User: The target is a DUF4176 domain-containing protein from Lactobacillales, possibly just one domain of it: MVESKQLLPLGSIVLLEEGLQKLIIVGRGAIYRDQVTQEEVFADYMGAIYPIGVNPETTIFFQNENIDRVIFRGFSDEEEERFMEVYGKWEQELTISKKRPE

The starting binder is an antibody Fv: VH: EVQLQQSGPELVKPGASVKVSCKASGYTFTEYYIYWVKQSHGKSLEWIGYINSGNGDTSYNQKFKGKATLTVDKSSSTAFMHLNSLTSEDSAVYYCARVPNRLLSAMKYWGQGTSVTVSS VL: DIVLTQSPASLAVSLGQRATISCKASQSVEILGVNALNWYQQKPGQPPKLLIYAASYRASAIPARFSGSGSGTDFTLNIHPVQEEDAATYYCQQLREEPYTFGGGTKLEIK

Predicted structure:
């Protein structure tokens, strides 16, 4: 069993380490092309600047390890619990490398 | 580990120029700004400006326009600050620091500083 | 430019007591509900070390005796209880707008 990796629910609001801008989590388990390495990489979260919201030019990918503060924890119910079980299995089966937190 | 290694001390004459280097390691250089900060003896810190290590874009404190020029060499992961027409007022310790270029952030990772002394 | 005025310029505090350092901005440093005001500690011969970001959040590995508070234009750094290794100069910095200015510094000495 993939042990207890707890992702924050969608709609959670966070600050990253030393960051001065609040981010709202709008996606989880993002696969995207790293513009530096040109390889597909995996990130725990896709965030947008709160309260502005999704803007393709300002979308930020980050990992659990990058989060310093949780300002607000998003809505969670039985659907979220079920999703996390499916997500854990999906993540275990990925062959794409996780982008290293910096 | 994240490291910013600056070039060694400079002792120079008035009117000369100096180029301070800041070599980065332990992270993806092109995903960050390099900020530069001046600290004169017995005085506060002054923000000089930044360079985006990814695309070369710069921003300068107006006070340092014409005095400082910021550049990067991606192949060596090194940022440079060129100071021209040096006077005694340019004698200071100069720091580089990295900051993410996609998110406004506090300055956590600093170089060790480069002492520049301008004397006749 | 946003001017940051620190007070006092220097203070001496006995071991175990409280040091209180003020930083006042010439205009608000708030961005979208976050106060873009940071605190740094600097010891002789060393670069500044980040203590507090966004007015009140301790940076990684910073002891709990350091705390920041305030909003808008008025900010405070508190050190309690003061220890010998806290002898240093402390600077505030705003990131609200370029140029990203620093305060004039506050030198803390241990009596």
């Amino acid at each position: 069993m993939v042990e207890s990796k707890q992702l924050l629910p969608l709609g959670s609001i966070v600050l990253l380490e030393e960051g001065l801008q609040k981010l709202i989590i709008v996606g989880r388990g993002a696969i995207y092309r790293d513009q530096v390495t040109q390889e597909e990489v995996f990130a725990d979260y896709m965030g947008a600047i709160y309260p502005i919201g999704v803007n393709p030019e300002t979308t930020i990918f980050f990992q659990n390890e990058n989060i310093d503060r949780v300002i607000f924890r998003g809505f969670s119910d039985e659907e979220e619990e079920r999703f996390m079980e499916v997500y854990g299995k999906w993540e275990q089966e990925l062959t794409i490398s996780k982008k290293r937190p910096e | 580990e994240v490291q910013l290694q600056q070039s060694g001390p400079e002792l120079v004459k008035p009117g000369a120029s100096v180029k301070v280097s800041c070599k980065a390691s332990g992270y993806t250089f092109t995903e960050y700004y390099i900020y530069w900060v001046k600290q004169s003896h017995g005085k506060s810190l002054e923000w000089i400006g930044y360079i985006n290590s990814g695309n070369g874009d710069t921003s300068y404190n107006q006070k340092f326009k014409g005095k400082a020029t910021l550049t990067v060499d991606k192949s060596s992961s090194t940022a440079f600050m060129h100071l021209n027409s040096l006077t005694s007022e340019d004698s200071a310790v100069y720091y580089c620091a990295r900051v993410p270029n996609r998110l406004l952030s506090a300055m956590k990772y600093w170089g060790q500083g480069t002492s520049v002394t301008v004397s006749s | 430019d946003i001017v940051l005025t620190q007070s006092p310029a220097s203070l001496a505090v006995s071991l175990g007591q409280r040091a209180t350092i003020s930083c006042k901005a010439s205009q608000s440093v708030e961005i979208l509900g976050v106060n873009a005001l940071n605190w740094y500690q600097q010891k002789p011969g060393q670069p500044p070390k980040l203590l507090i970001y966004a007015a009140s959040y301790r940076a990684s590995a910073i002891p709990a005796r350091f705390s920041g508070s305030g909003s808008g234009t008025d900010f405070t750094l508190n050190i309690h209880p003061v220890q010998e290794e806290d002898a240093a100069t402390y600077y505030c910095q705003q990131l609200r707008e370029e140029p990203y200015t620093f305060g004039g510094g506050t030198k803390l000495e241990i009596k």

Where does it sit?

Advisor: It covers the target's E18–K22 loop and nearby strands, with the first heavy-chain loop reaching V36, K99 and E102. All structures and binding outcomes here come from computation, not measurement. H: and L: mark the binder's heavy and light chains, target residues have no prefix, and numbering is sequential along each chain.

User: True or false: the first step, L:Y53→W/L:Y57→I, outperforms the starting design.

Advisor: False, it is predicted to bind far worse, so the start remains the baseline. Framework residue L:Y53 lies against E18 and G19 and hydrogen-bonds to D68, while L:Y57 in CDR-L2 rests on L15 and R69. The variant cannot be placed reliably, and either mutation could be responsible.

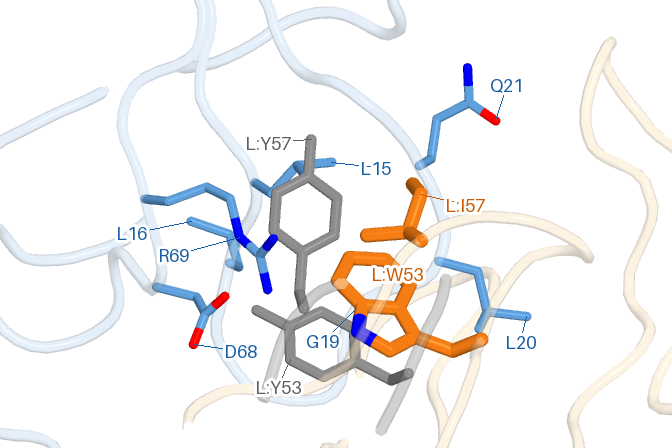
L:Y53→W/L:Y57→I near L15, G19, D68 and R69, with old side chains gray, new ones orange and target residues blue. Each close-up shows one of several predicted models, with close polar atoms joined by dashes; only those that persist from model to model count as bonds in the text.

User: How does H:L103→Y/L:V34→D change affinity?

Advisor: It probably raises it, by prediction, and both mutations enter the baseline. In CDR-H3, the tyrosine keeps leucine's contact with L16, trades Q21 for G19 and hydrogen-bonds to the E17 backbone. In CDR-L1, valine's packing against L20 and K22 gives way to an aspartate that meets Q21 and engages K22 through a salt bridge and a bond to its backbone. H:R102 and H:S105 also gain bonds to target backbone. These polar pairings plausibly help, though neither mutation is isolated.

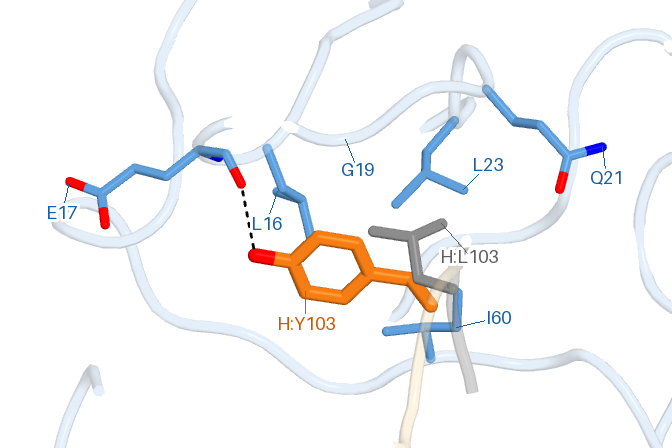
H:L103→Y with L16, E17, G19 and Q21.

User: Is binding preserved with H:R102→G?

Advisor: No, predicted binding is reduced, and the arginine stays. This CDR-H3 residue hydrogen-bonds to the F61 backbone, whereas glycine only grazes I60. Losing that bond, or making the loop more flexible, may be the cost.

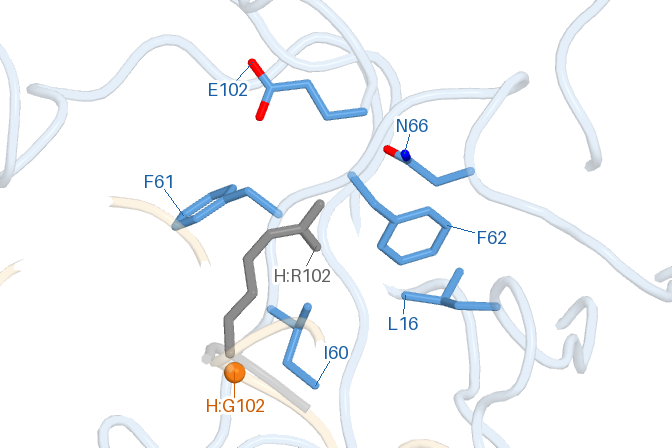
H:R102→G with I60, F61 and N66.

User: What would you expect from H:G26→V?

Advisor: Expect roughly unchanged binding, so the baseline stands. This CDR-H1 glycine brushes R100, and valine finds no lasting partner. H:T28 loses a hydrogen bond to E102, apparently at little cost.

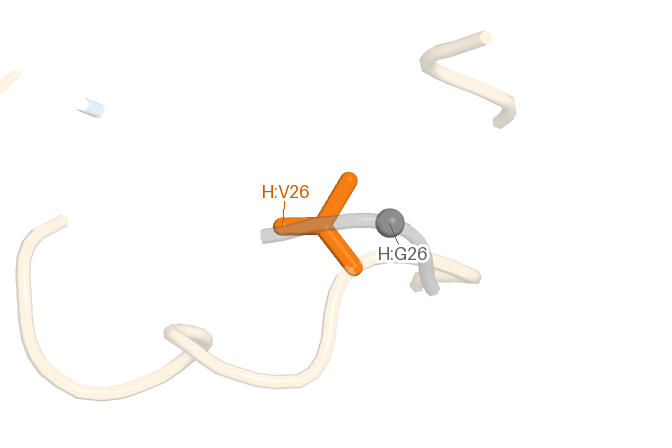
H:G26→V, with no target residue near enough to draw.

User: Does the H:L104→H variant hold on more tightly?

Advisor: In the model, yes, and it becomes the baseline. Both residues lie against L20 and pair with it backbone to backbone, so their own contacts don't explain the gain. It may be indirect: H:R102 adds a hydrogen bond to N66 and L:I31 meets Q21, although H:Y32 loses its packing against E102.

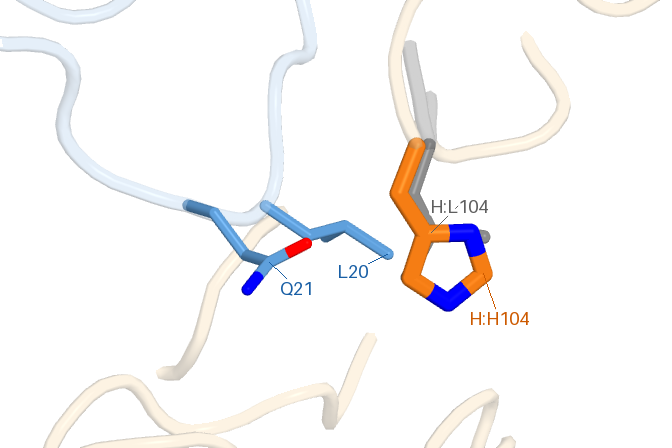
H:L104→H with L20 and Q21.

User: Does H:T30→A/L:D34→V disrupt association?

Advisor: No, predicted association is about the same, and neither mutation is kept. Alanine in CDR-H1 settles against V36, which threonine only skims. Valine gives up the salt bridge and hydrogen bond with K22 while packing against L20 and K22. Added nonpolar contact may offset the lost polar bonds.

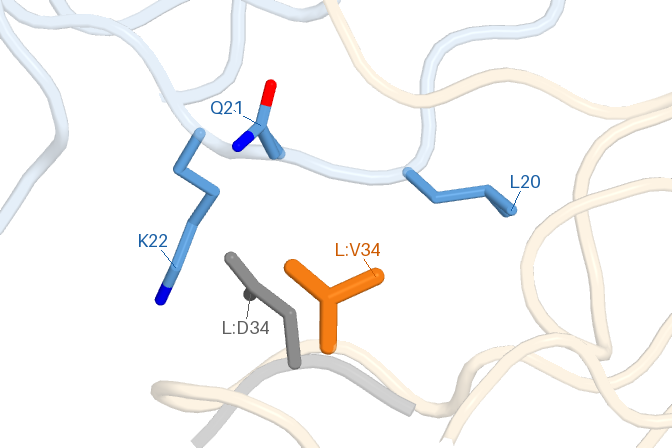
L:D34→V with L20, Q21 and K22.

User: True or false: H:R102→D/L:N38→G outperforms the baseline.

Advisor: False, the two are predicted to tie, and the baseline stays. Aspartate swaps arginine's bonds to F61 and N66 for salt bridges with K99 and R100, while glycine in CDR-L1 loses a faint touch on L20. Unlike glycine at H:102, aspartate seems to compensate by finding new partners.

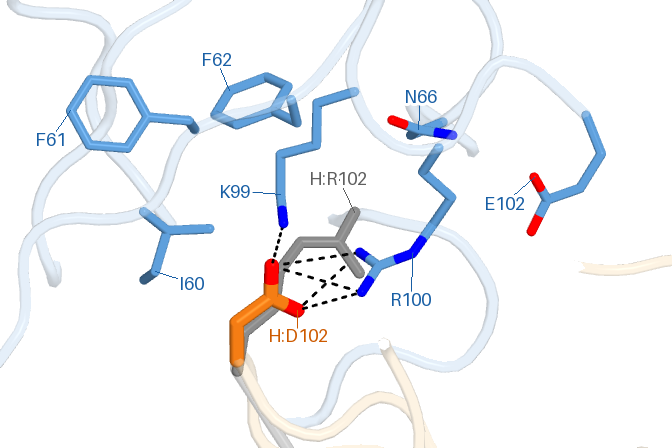
H:R102→D with F61, N66, K99 and R100.

User: How does H:Y32→L/L:L32→E change affinity?

Advisor: Predicted affinity falls sharply, so both are dropped. H:Y32 lightly touches E102 and L:L32 rests on I52, but the variant has no dependable pose. Placing a charge against hydrophobic I52 is a plausible cause, though the lost tyrosine may also matter.

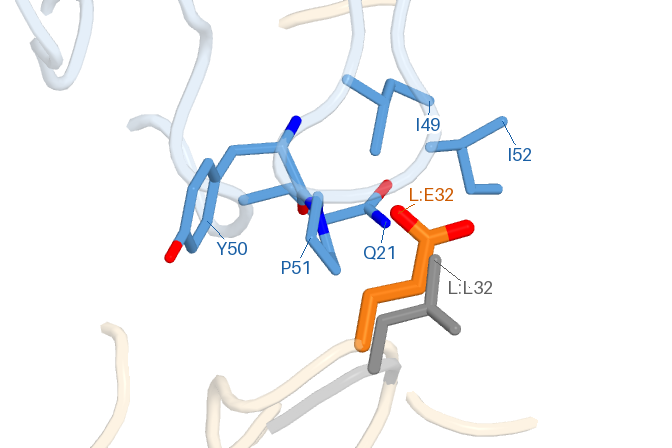
L:L32→E laid onto the earlier design's pose, with I49, P51 and I52.

User: Is binding preserved with H:A106→V/L:N38→P?

Advisor: No, it is computed to weaken, and the baseline holds. Valine in CDR-H3 keeps alanine's backbone bond to E18 and adds packing against E18 and L20, while proline loses asparagine's slight L20 contact. Elsewhere, H:R102 releases N66 and L:L50 leaves E18. Valine's bulk or proline's rigidity may unsettle the fit.

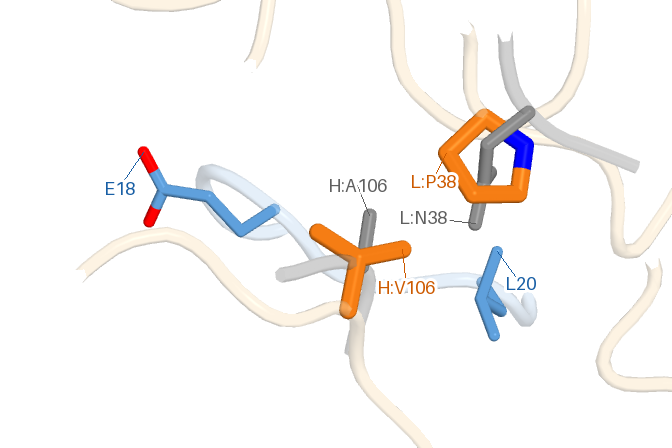
H:A106→V/L:N38→P with E18 and L20.

User: What would you expect from H:T30→A/H:G54→N?

Advisor: Expect stronger binding, probably; both are carried forward. Alanine again turns a marginal V36 contact into packing, and asparagine in CDR-H2 just reaches Q35, where glycine has no steady contact. A closer fit on this target loop may explain it, but the credit can't be divided.

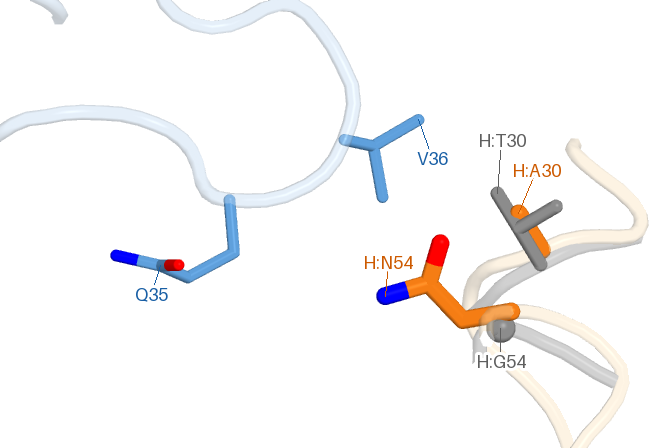
H:T30→A/H:G54→N with Q35 and V36.

User: Does the H:R102→G/H:K108→R variant hold on more tightly?

Advisor: Seemingly not; its modelled grip loosens, and it is set aside. Arginine at H:108 reproduces lysine's packing and salt bridge with E18. Glycine forfeits the bonds to F61 and N66 and is the likelier cause, since it also hurts alone.

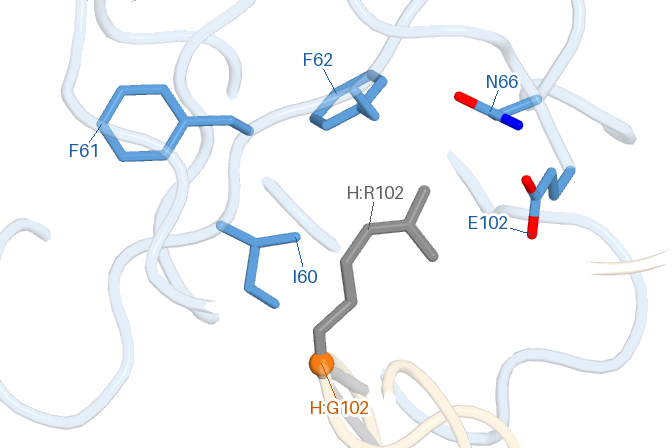
H:R102→G with I60, F61, F62 and N66.

User: Does H:Y27→R disrupt association?

Advisor: Yes, severely in the prediction, so the baseline is unchanged. This CDR-H1 tyrosine hardly contacts E102, yet the arginine variant has no convincing placement. Contacts don't explain this; perhaps the ring supports the loop's shape.

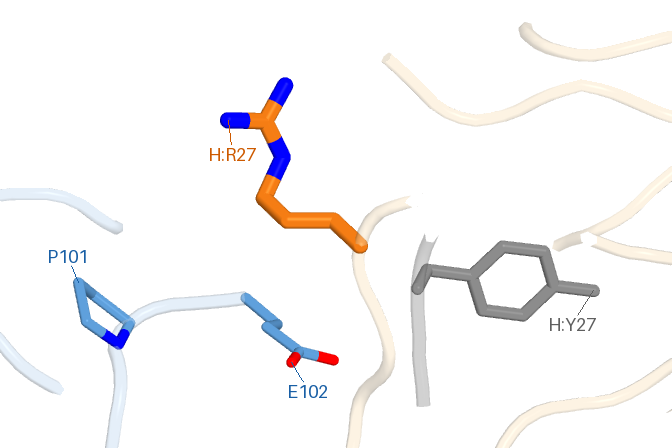
H:Y27→R laid onto the earlier design's pose, with P101 and E102.

User: True or false: L:R96→K outperforms the baseline.

Advisor: False, a tie is predicted, and arginine stays. Neither side chain makes sustained target contact from this CDR-L3 position, and the charge is conserved.

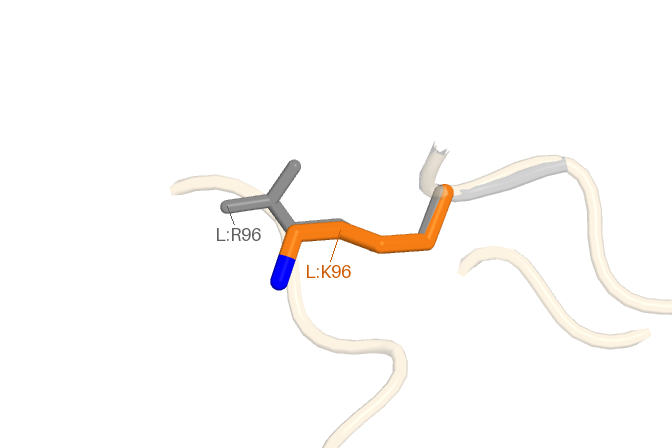
L:R96→K, with no target residue close enough to show.

User: How does H:Y27→W/L:Y53→F change affinity?

Advisor: It is predicted to rise, making this the baseline. Tryptophan keeps an aromatic ring and the light touch on E102. Phenylalanine still lies against E18 and G19, and packs against D68 instead of hydrogen-bonding to it. H:T28 also loses its backbone bond to E102, so the contacts offer no clear reason for the gain.

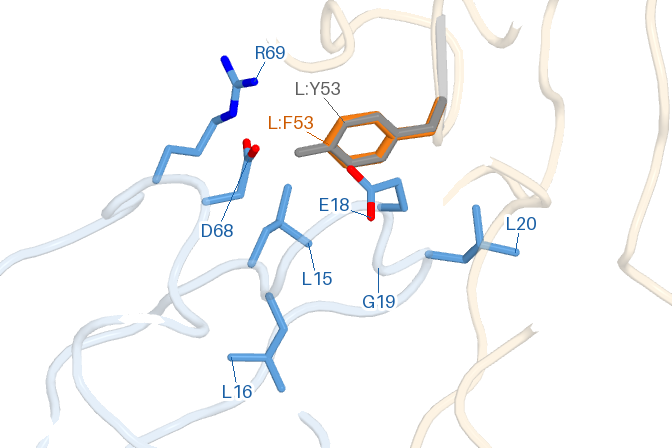
L:Y53→F with E18, G19 and D68.

User: Is binding preserved with L:Y57→V?

Advisor: No, predicted binding is greatly reduced, and tyrosine is retained. Its ring spans L15, R69 and I71, while the valine variant yields no trustworthy pose. A short branched side chain probably cannot cover that surface, which may also explain the first step, with isoleucine here.

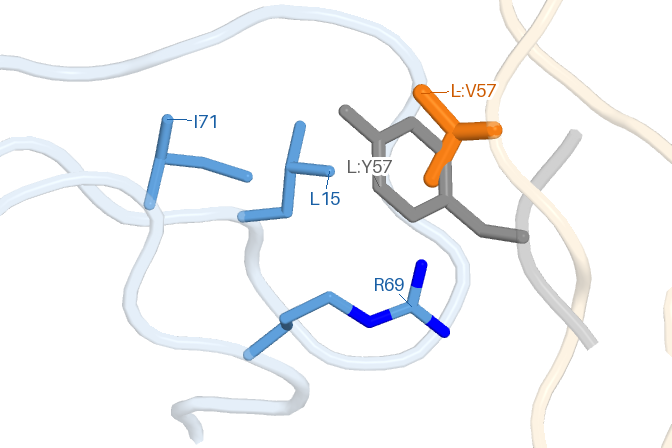
L:Y57→V with L15, R69 and I71.

User: What would you expect from H:T28→I/H:S105→Q?

Advisor: Expect much weaker binding; neither is adopted. H:T28 hydrogen-bonds to E102 and H:S105 sits against E18, but the variant cannot be positioned with confidence. Isoleucine lacks the hydroxyl, and glutamine may crowd the target loop. Crowding is a reasonable suspect, since H:G26→V costs that E102 bond harmlessly, but this step doesn't separate the two.

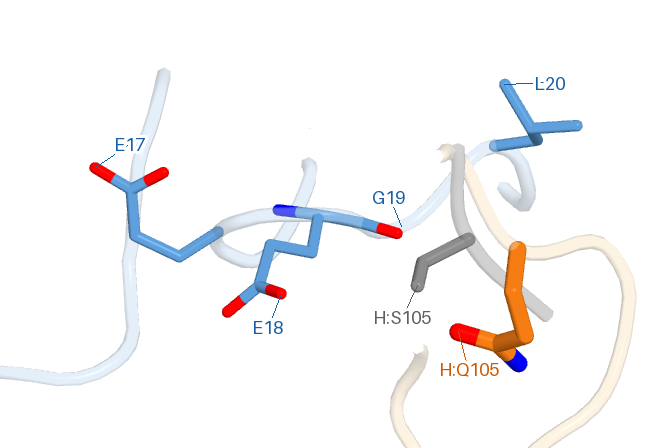
H:S105→Q with E17, E18, G19 and L20.

User: Which design comes out best, and what does this target want?

Advisor: The best carries H:Y27→W/H:T30→A/H:G54→N/H:L103→Y/H:L104→H/L:V34→D/L:Y53→F and is predicted to bind far better than the start: VH: EVQLQQSGPELVKPGASVKVSCKASGWTFAEYYIYWVKQSHGKSLEWIGYINSNNGDTSYNQKFKGKATLTVDKSSSTAFMHLNSLTSEDSAVYYCARVPNRYHSAMKYWGQGTSVTVSS VL: DIVLTQSPASLAVSLGQRATISCKASQSVEILGDNALNWYQQKPGQPPKLLIFAASYRASAIPARFSGSGSGTDFTLNIHPVQEEDAATYYCQQLREEPYTFGGGTKLEIK

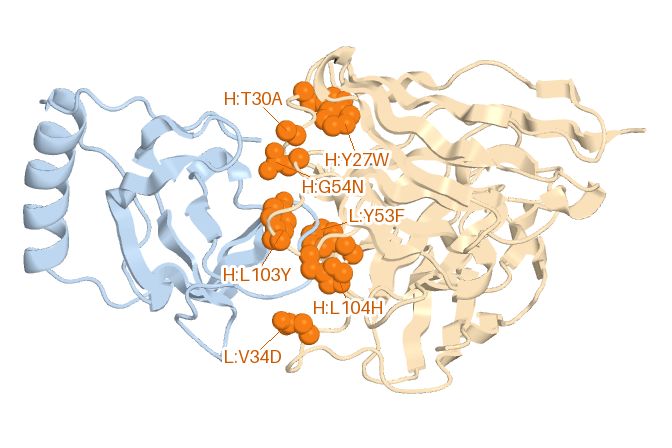
The final complex, with the target pale blue, the binder pale orange and side chains that differ from the start as orange spheres.

The predictions favor a CDR-H3 that follows the target's E17–K22 loop. H:H104 and H:A106 pair with its backbone, H:Y103 offers a ring to L16 and a hydrogen bond to E17, and H:K108 supplies positive charge for E18. Small residues appear safest at H:105 and H:106, and H:102 does best with a charged side chain that reaches a partner.

On the light chain, they favor tyrosine at L:57 across L15, R69 and I71. Evidence from paired mutations also supports phenylalanine at L:53, a hydrophobic L:32 beside I52, and aspartate at L:34 facing K22, though valine there can be tolerated. In CDR-H1, they favor an aromatic H:27, threonine at H:28 near E102, and alanine at H:30 against V36.

The clearest things to avoid are glycine at H:102, arginine at H:27 and a short branched residue at L:57, each predicted to weaken binding on its own.